# Tuning an antibody against ferredoxin

The target is ferredoxin: MANVENRVSENVEGEYYVDDQCIACGVCVGEAPDNFEMSGDYAYVFKQPENEDEREACESALNACPVDAIGNDG

The starting antibody Fv, numbered sequentially along each of its chains, VH and VL: VH: EVQLVQSGAEVKKPGSSVKVSCKASGYTSTRYRIHWVRQAPGQSLEWIGYIRNDGVLIDYNQKFKNRATLTVDNPTNTAYMELSSLRSEDTAFYYCVNLRKSGNYWGQGTLVTVSS VL: DIQLTQSPSTLSASVGDRVTITCRASESISIYGVDTLTWFQQKPGKAPKLLMYAASKLGSGVPSRFSGSGSGTEFTLTISSLQPDDFATYYCQQIYYSRFSFGQGTKVEVK

This is the structural model for those sequences.
Amino acid sequence: MANVENRVSENVEGEYYVDDQCIACGVCVGEAPDNFEMSGDYAYVFKQPENEDEREACESALNACPVDAIGNDG
Amino acid sequence: EVQLVQSGAEVKKPGSSVKVSCKASGYTSTRYRIHWVRQAPGQSLEWIGYIRNDGVLIDYNQKFKNRATLTVDNPTNTAYMELSSLRSEDTAFYYCVNLRKSGNYWGQGTLVTVSS
Amino acid sequence: DIQLTQSPSTLSASVGDRVTITCRASESISIYGVDTLTWFQQKPGKAPKLLMYAASKLGSGVPSRFSGSGSGTEFTLTISSLQPDDFATYYCQQIYYSRFSFGQGTKVEVK
Repeated sequence: MANVENRVSENVEGEYYVDDQCIACGVCVGEAPDNFEMSGDYAYVFKQPENEDEREACESALNACPVDAIGNDG
Repeated sequence: EVQLVQSGAEVKKPGSSVKVSCKASGYTSTRYRIHWVRQAPGQSLEWIGYIRNDGVLIDYNQKFKNRATLTVDNPTNTAYMELSSLRSEDTAFYYCVNLRKSGNYWGQGTLVTVSS
Repeated sequence: DIQLTQSPSTLSASVGDRVTITCRASESISIYGVDTLTWFQQKPGKAPKLLMYAASKLGSGVPSRFSGSGSGTEFTLTISSLQPDDFATYYCQQIYYSRFSFGQGTKVEVK
């Protein structure tokens, strides 16, 4: 999991978050467009998953992140 | 500081196998992926594959899929790359690599020489 | 998998020259407007060092004479005024969905 201590400030509170290792590749937005969006230099969680489909998408985003900047221990 | 420390150089005969280790230290996160890359003398870099430190995600370059095996020992933060059925063209420096925002962290390299 | 082709393979230049290296991808490496292209410098006997990431962003501690441009399938690394420390081999790399590909390299030699 990513480092909770280094999460970007735009994340809404909850299980999923993006930390400061994000390289702005956009993959997580592609995997979970209902939960992640770009803030120019990095992605962040704008909505925590509200159903099983969104949760599966968030897990896919976590697994697809090339720098492992997405955590689910928030 | 993230550090990747690899096992020492190896001299192998054609047809044998080699297993290179990569010990990771300095990580504050519980998830990271280790890529394996090689470079034969005077040649370009070749990607072999990656494994996440929990062993759950593994992917290979198709060229190596039948001969390379990537594994991890999570308790020791050590990744392994095994290459079987060695031939002379497998002579190369083998690197473990972790991709980070501040740049890639590279192991020091392990020279594997395949000669009869 | 995505193939990267660099040109030229070898380039002879003098200190002070403007140097341009190109990297062409066999298919687009853009994800939501972000190009997943990295540039590395490698000197003999040493591991590669990061120069550029996301096609155009400068790596930490990298001199500003290095710049990157391009999008989609065609990318360029430029050294605005070549310095003695810049004689090296340069590689482009893509990290599209964590599958690395490398260009064959461009060796920049002293003229």

Every structure and binding outcome here is a computed prediction, not a measurement.

## VH Leu57Glu/Leu99Asn

Problem. VH Leu57 rests against target Asn63, and VH Leu99 against target Val67. What affinity change is expected when both turn polar?

Solution. A large predicted decrease, with no reliable binding position. Losing nonpolar contact may be responsible, but neither replacement is isolated.

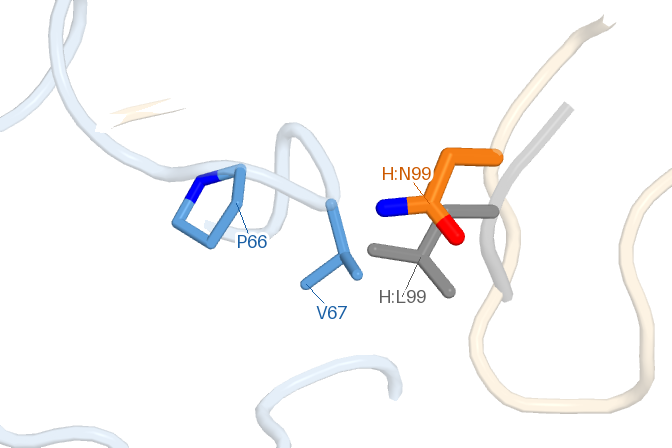
VH Leu99Asn beside target Pro66 and Val67, with the old side chain gray, the new orange and the target blue. Throughout, dashed lines are the polar contacts of just the one model drawn; the text follows the consensus of the predictions, so the two can differ.

## VH Ser29Tyr/Arg31Trp

Problem. VH Ser29 grazes target Met1 and Asn3, while VH Arg31 lies against target Met1 and Leu62. Are aromatic replacements a gain or a loss?

Solution. Seemingly neither; the prediction is a wash, so the starting design stays. VH Tyr29 hydrogen-bonds to target Asn3, while VH Trp31 keeps target Met1 but loses Leu62. These changes may cancel.

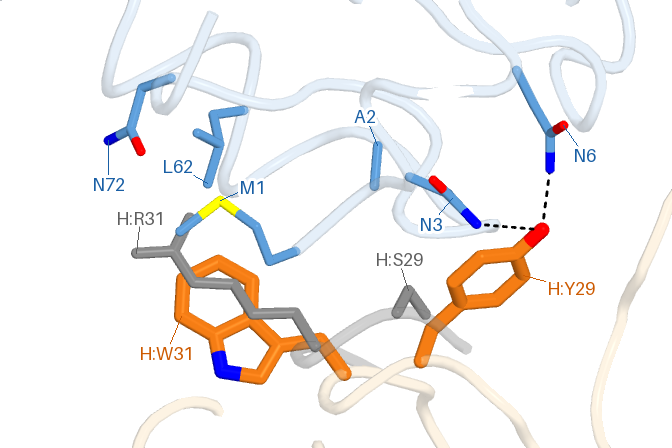
VH Ser29Tyr/Arg31Trp near target Met1, Asn3 and Leu62.

## VH Arg33Val/VL Val34Phe

Problem. VH Arg33 forms a salt bridge with target Asp68 and hydrogen-bonds to the target backbone at Asn63 and Cys65. VL Val34 touches target Ala24 and Cys25. Valine and phenylalanine: keep or toss?

Solution. Toss; predicted binding worsens greatly, and no convincing complex emerges. The lost arginine bonds are a plausible cause, though the bulkier phenylalanine could contribute.

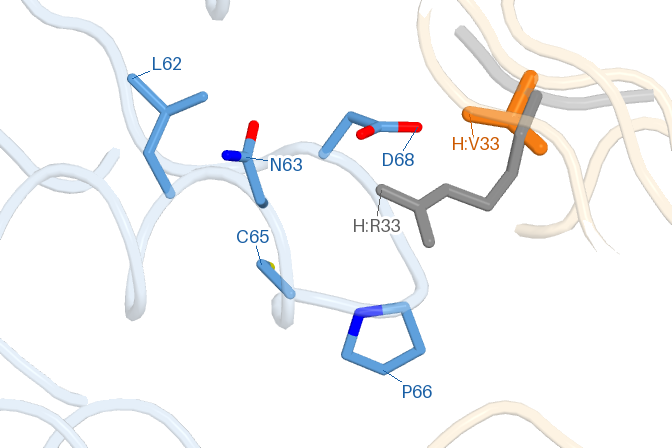
VH Arg33Val overlaid on the earlier pose, near target Asn63, Cys65 and Asp68.

## VH Leu57Ser

Problem. VH Leu57 leans on target Asn63. How should affinity change with a small serine?

Solution. Hardly at all, by prediction, and the mutant is set aside. Serine only brushes target Asn63, while VH Lys101 gains a hydrogen bond to target Cys22's backbone. The leucine's bulk appears dispensable.

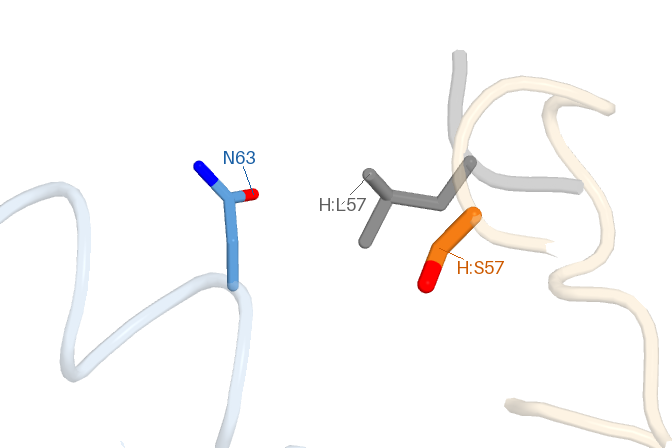
VH Leu57Ser beside target Asn63.

## VH Thr30Phe/Arg33Lys

Problem. VH Thr30 skims target Met1, and VH Arg33 bonds to target Asn63, Cys65 and Asp68. Would you call this mutant a gain or a loss?

Solution. A predicted wash, so neither replacement is adopted. Phenylalanine still only skims target Met1, while lysine reproduces the arginine's hydrogen bonds and salt bridge. Elsewhere, VL gains contacts with target Ile23, Ala64 and Pro66. Either long, positive side chain seems to serve at VH 33.

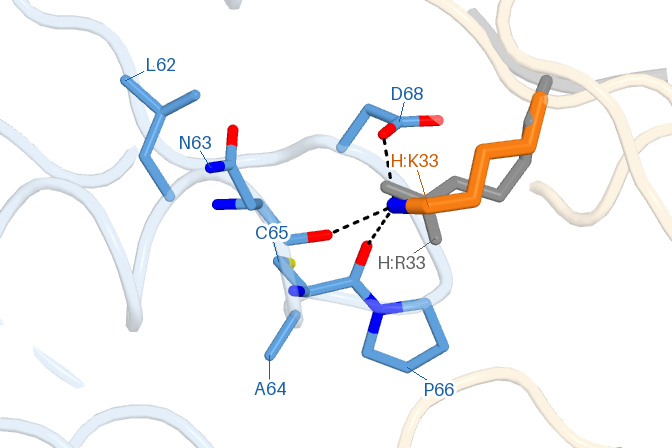
VH Arg33Lys near target Asn63, Cys65 and Asp68.

## VH Thr28Ser/Arg33Tyr

Problem. VH Thr28 scarcely reaches target Asn3, and VH Arg33 pairs with target Asp68. Serine and tyrosine: keep or toss?

Solution. Toss; modelled binding is far worse, with no dependable placement. Tyrosine can donate a hydrogen bond but cannot form a salt bridge, which probably matters more than the threonine's lost methyl group.

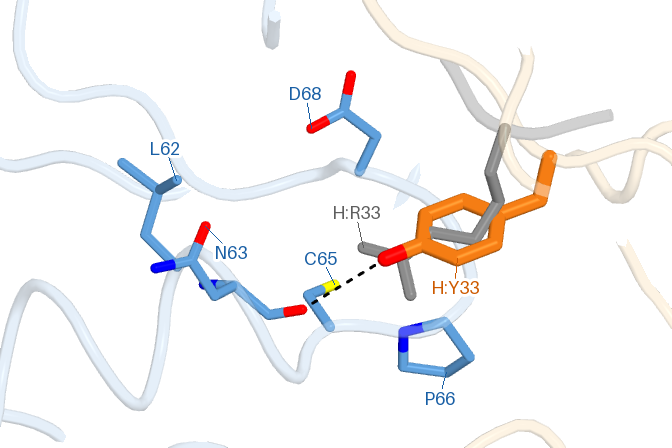
VH Arg33Tyr near target Asn63, Cys65 and Asp68.

## VH Lys101Arg/VL Val34Gln

Problem. VH Lys101 contacts target Gln21 and Ile23, hydrogen-bonding to the former through its own backbone. VL Val34 meets target Ala24 and Cys25. What is the expected affinity change?

Solution. A large predicted increase, making this the best design so far. VH Arg101 keeps the lysine's contacts, reaches target Tyr42 and hydrogen-bonds to the target backbone at Cys22 and Asp41. VL Gln34 sits against target Cys25 and Met38. Arginine's broad guanidinium group can bridge backbone carbonyls, a likely advantage, although either replacement could account for the gain.

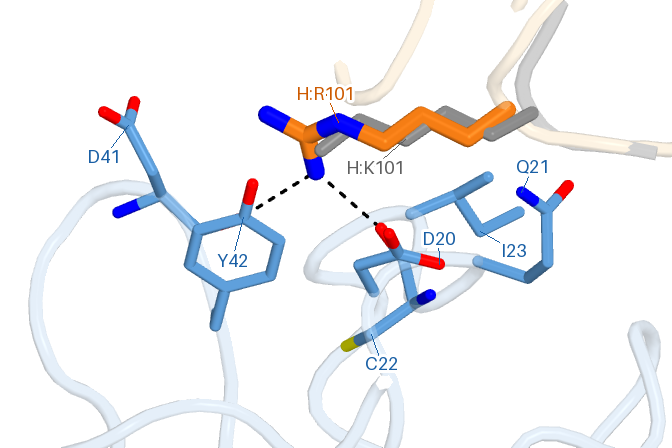
VH Lys101Arg among target Gln21, Cys22, Ile23, Asp41 and Tyr42.

## VH Arg100Gly/Ser102Arg

Problem. VH Arg100 lies along target Gln21 and hydrogen-bonds to it, while VH Ser102 has no lasting target contact. Is relocating the arginine a gain or a loss?

Solution. A large predicted loss. VH Gly100 merely grazes target Ile23, and VH Arg102 finds no steady partner. Hydrogen bonds from VH Arg101 to target Gln21 and from VH Thr30 to target Met1 also disappear. Net charge is unchanged, so its placement, or glycine's flexibility, probably matters.

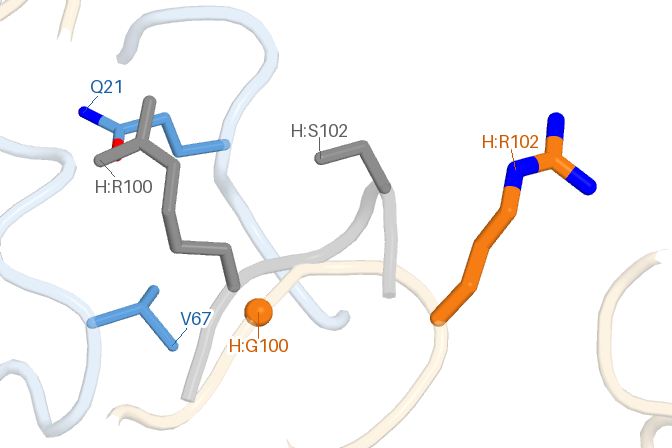
VH Arg100Gly/Ser102Arg with target Gln21 and Val67.

## VH Ser102Gly/Gly103Lys

Problem. Neither VH Ser102 nor VH Gly103 consistently touches the target. Glycine and lysine: keep or toss?

Solution. Keep; predicted binding improves, and both join the best design so far. Neither new residue makes steady target contact, so contacts do not explain the gain.

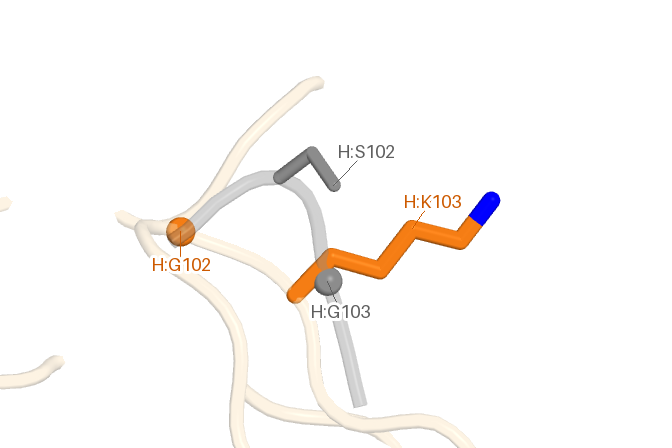
VH Ser102Gly/Gly103Lys, with the old binder overlaid on the new pose and no target residue close enough to draw.

## VL Ala54Tyr

Problem. VL Ala54 lightly touches target Ile23 and Ala24. What affinity change do you expect from a large ring?

Solution. A steep predicted decrease. Tyrosine settles against target Ile23 and Cys25, and VH Thr28 gains a hydrogen bond to target Asn3. However, VL Ile31 and Gln34 lose target Gly26, and the glutamine also loses target Met38. The ring may push their loop away from the target.

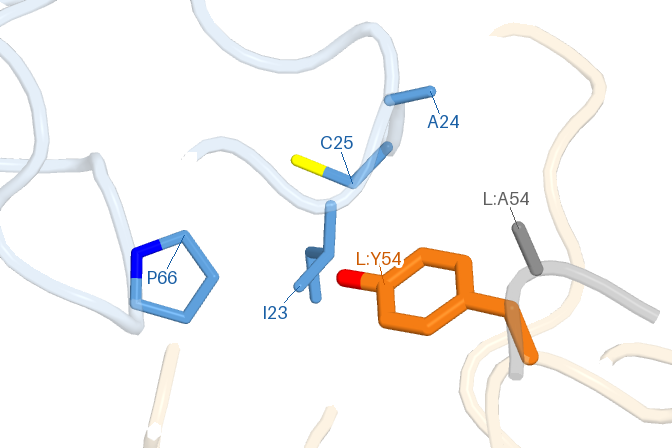
VL Ala54Tyr near target Ile23, Ala24 and Cys25.

## VH Arg101Phe/VL Ile95Trp

Problem. VH Arg101 hydrogen-bonds to target Gln21, Cys22 and Asp41, while VL Ile95 rests on target Pro66. In your view, are aromatics here a gain or a loss?

Solution. A heavy predicted loss, leaving the binding position uncertain. Phenylalanine's side chain cannot donate hydrogen bonds, and tryptophan may crowd the proline. Either could be responsible.

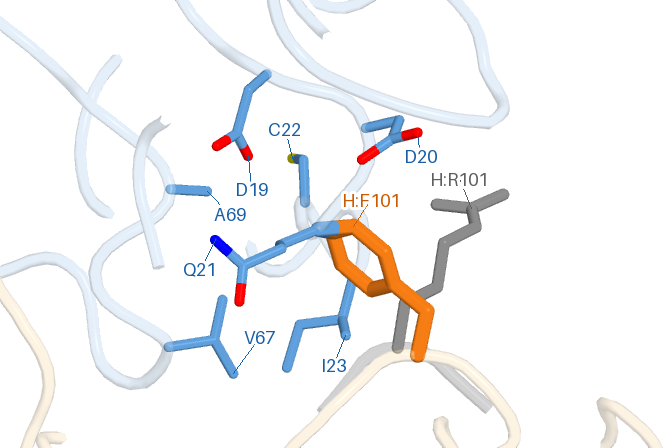
VH Arg101Phe near target Asp20, Gln21, Cys22 and Ile23.

## VH Arg100Thr/VL Ile95Pro

Problem. VH Arg100 hydrogen-bonds to target Gln21, and VL Ile95 contacts target Pro66. Threonine and proline: keep or toss?

Solution. Toss; computed binding worsens sharply. VH Thr100 only brushes target Val67, and VL Pro95 hardly reaches target Pro66. VH Arg101 again loses its backbone bond to target Gln21, suggesting that VH Arg100 helps position its neighbour, though the new proline may also hurt.

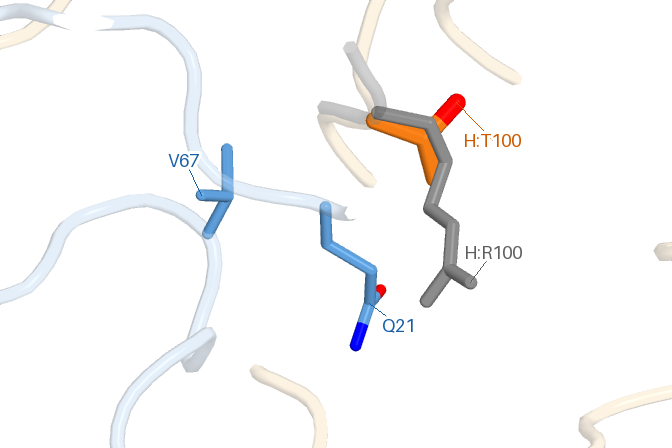
VH Arg100Thr with target Gln21 and Val67.

## VH Arg101Tyr

Problem. VH Arg101 touches target Gln21 and Ile23 and bonds to the target backbone at Cys22 and Asp41. What should tyrosine alone do to affinity?

Solution. Predicted affinity falls greatly, and no trustworthy complex forms. This single replacement isolates the position: a neutral ring, even with a hydroxyl, apparently cannot stand in for a flexible, positive hydrogen-bond donor.

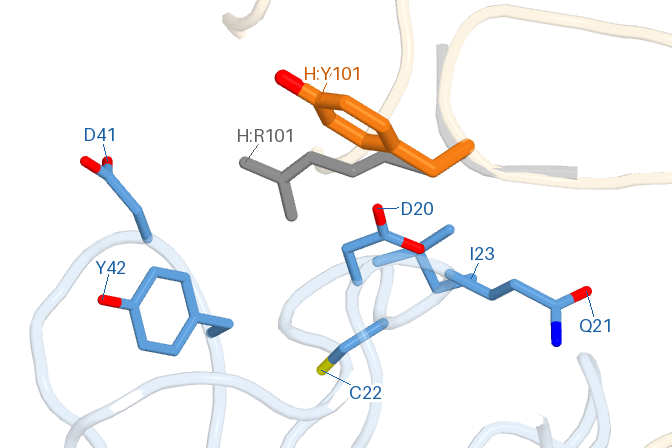
VH Arg101Tyr among target Gln21, Cys22, Asp41 and Tyr42.

## VH Arg33Leu

Problem. VH Arg33 lies against target Pro66 while bonding to target Asn63, Cys65 and Asp68. Is leucine a gain or a loss?

Solution. A large predicted loss, without a settled binding position. Mutants carrying valine, tyrosine or leucine here all fare badly, whereas the lysine mutant holds level. Positive charge reaching target Asp68 and the nearby backbone is the likely requirement.

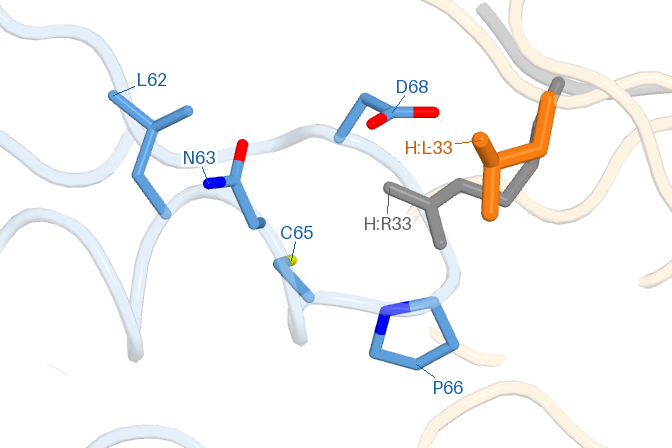
VH Arg33Leu overlaid on the earlier pose, near target Asn63, Cys65, Pro66 and Asp68.

## VL Ile31Tyr

Problem. VL Ile31 covers target Gly26 and Val27. Tyrosine: keep or toss?

Solution. Keep; modelled binding improves, giving a new best design so far. Tyrosine retains those contacts and extends to target Gly30, although VH Arg101 loses target Ile23 and VL Gln34 loses target Gly26. Glycines leave the backbone exposed, probably offering a good seat for a flat ring.

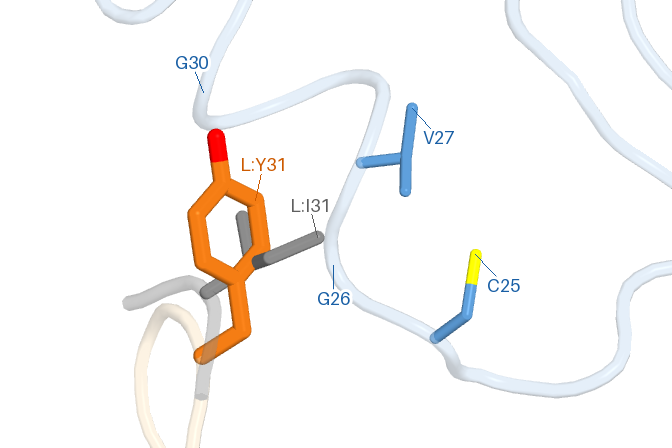
VL Ile31Tyr beside target Gly26, Val27 and Gly30.

## VL Ile95Thr/Tyr97Arg

Problem. VL Ile95 now only grazes target Pro66. VL Tyr97 nestles against target Val27, Glu31 and Ala64, hydrogen-bonding to the glutamate. What affinity change is expected from threonine and arginine?

Solution. A large predicted decrease. VL Arg97 retains only target Val27, and VL Thr95 skims target Ile23 and Pro66. No salt bridge to target Glu31 appears, so the tyrosine's fit may matter more than opposite charge, though the threonine could share the blame.

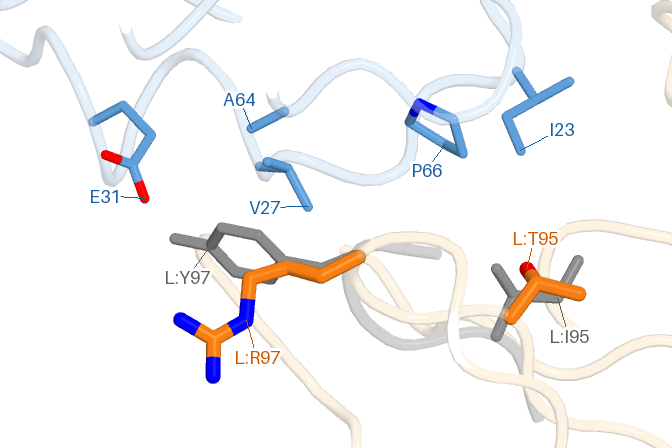
VL Ile95Thr/Tyr97Arg near target Val27, Glu31, Ala64 and Pro66.

## VH Lys101Arg/Ser102Gly/Gly103Lys with VL Ile31Tyr/Val34Gln

The best design overall carries these replacements and is predicted to bind far better than the start: VH: EVQLVQSGAEVKKPGSSVKVSCKASGYTSTRYRIHWVRQAPGQSLEWIGYIRNDGVLIDYNQKFKNRATLTVDNPTNTAYMELSSLRSEDTAFYYCVNLRRGKNYWGQGTLVTVSS VL: DIQLTQSPSTLSASVGDRVTITCRASESISYYGQDTLTWFQQKPGKAPKLLMYAASKLGSGVPSRFSGSGSGTEFTLTISSLQPDDFATYYCQQIYYSRFSFGQGTKVEVK

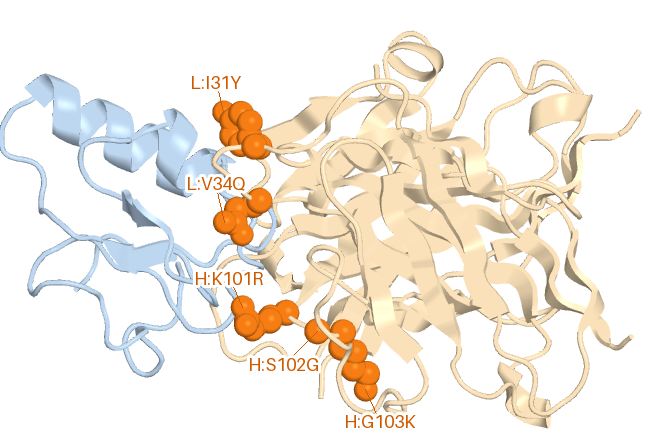
The whole complex, with the target pale blue, the binder pale orange and side chains that differ from the start as orange spheres.

What, then, does ferredoxin want from a binder? On VH, the predictions favor long, positive hydrogen-bond donors in particular places: arginine or lysine at VH 33 for target Asp68 and the nearby backbone, VH Arg100 for target Gln21, and VH Arg101 for the target backbone at Cys22 and Asp41. VH Gly102 and Lys103 are favored as a pair, without steady target contact.

On VL, they favor Tyr31 over target Gly26, Val27 and Gly30, and probably Tyr97 beside target Glu31. VL Gln34 fits near target Met38, though its separate contribution is unknown. The bonds from VH Arg52 to target Asn63 and from VL Lys57 to target Asp41 persist but are untested.

The predictions argue against uncharged residues at VH 33, rings at VH 101 and bulk at VL 54. From paired replacements only, they also caution against shortening VH Arg100, replacing VL Ile95 or introducing VH Leu57Glu/Leu99Asn. Extra aromatics near the target's N-terminus bring no clear predicted benefit.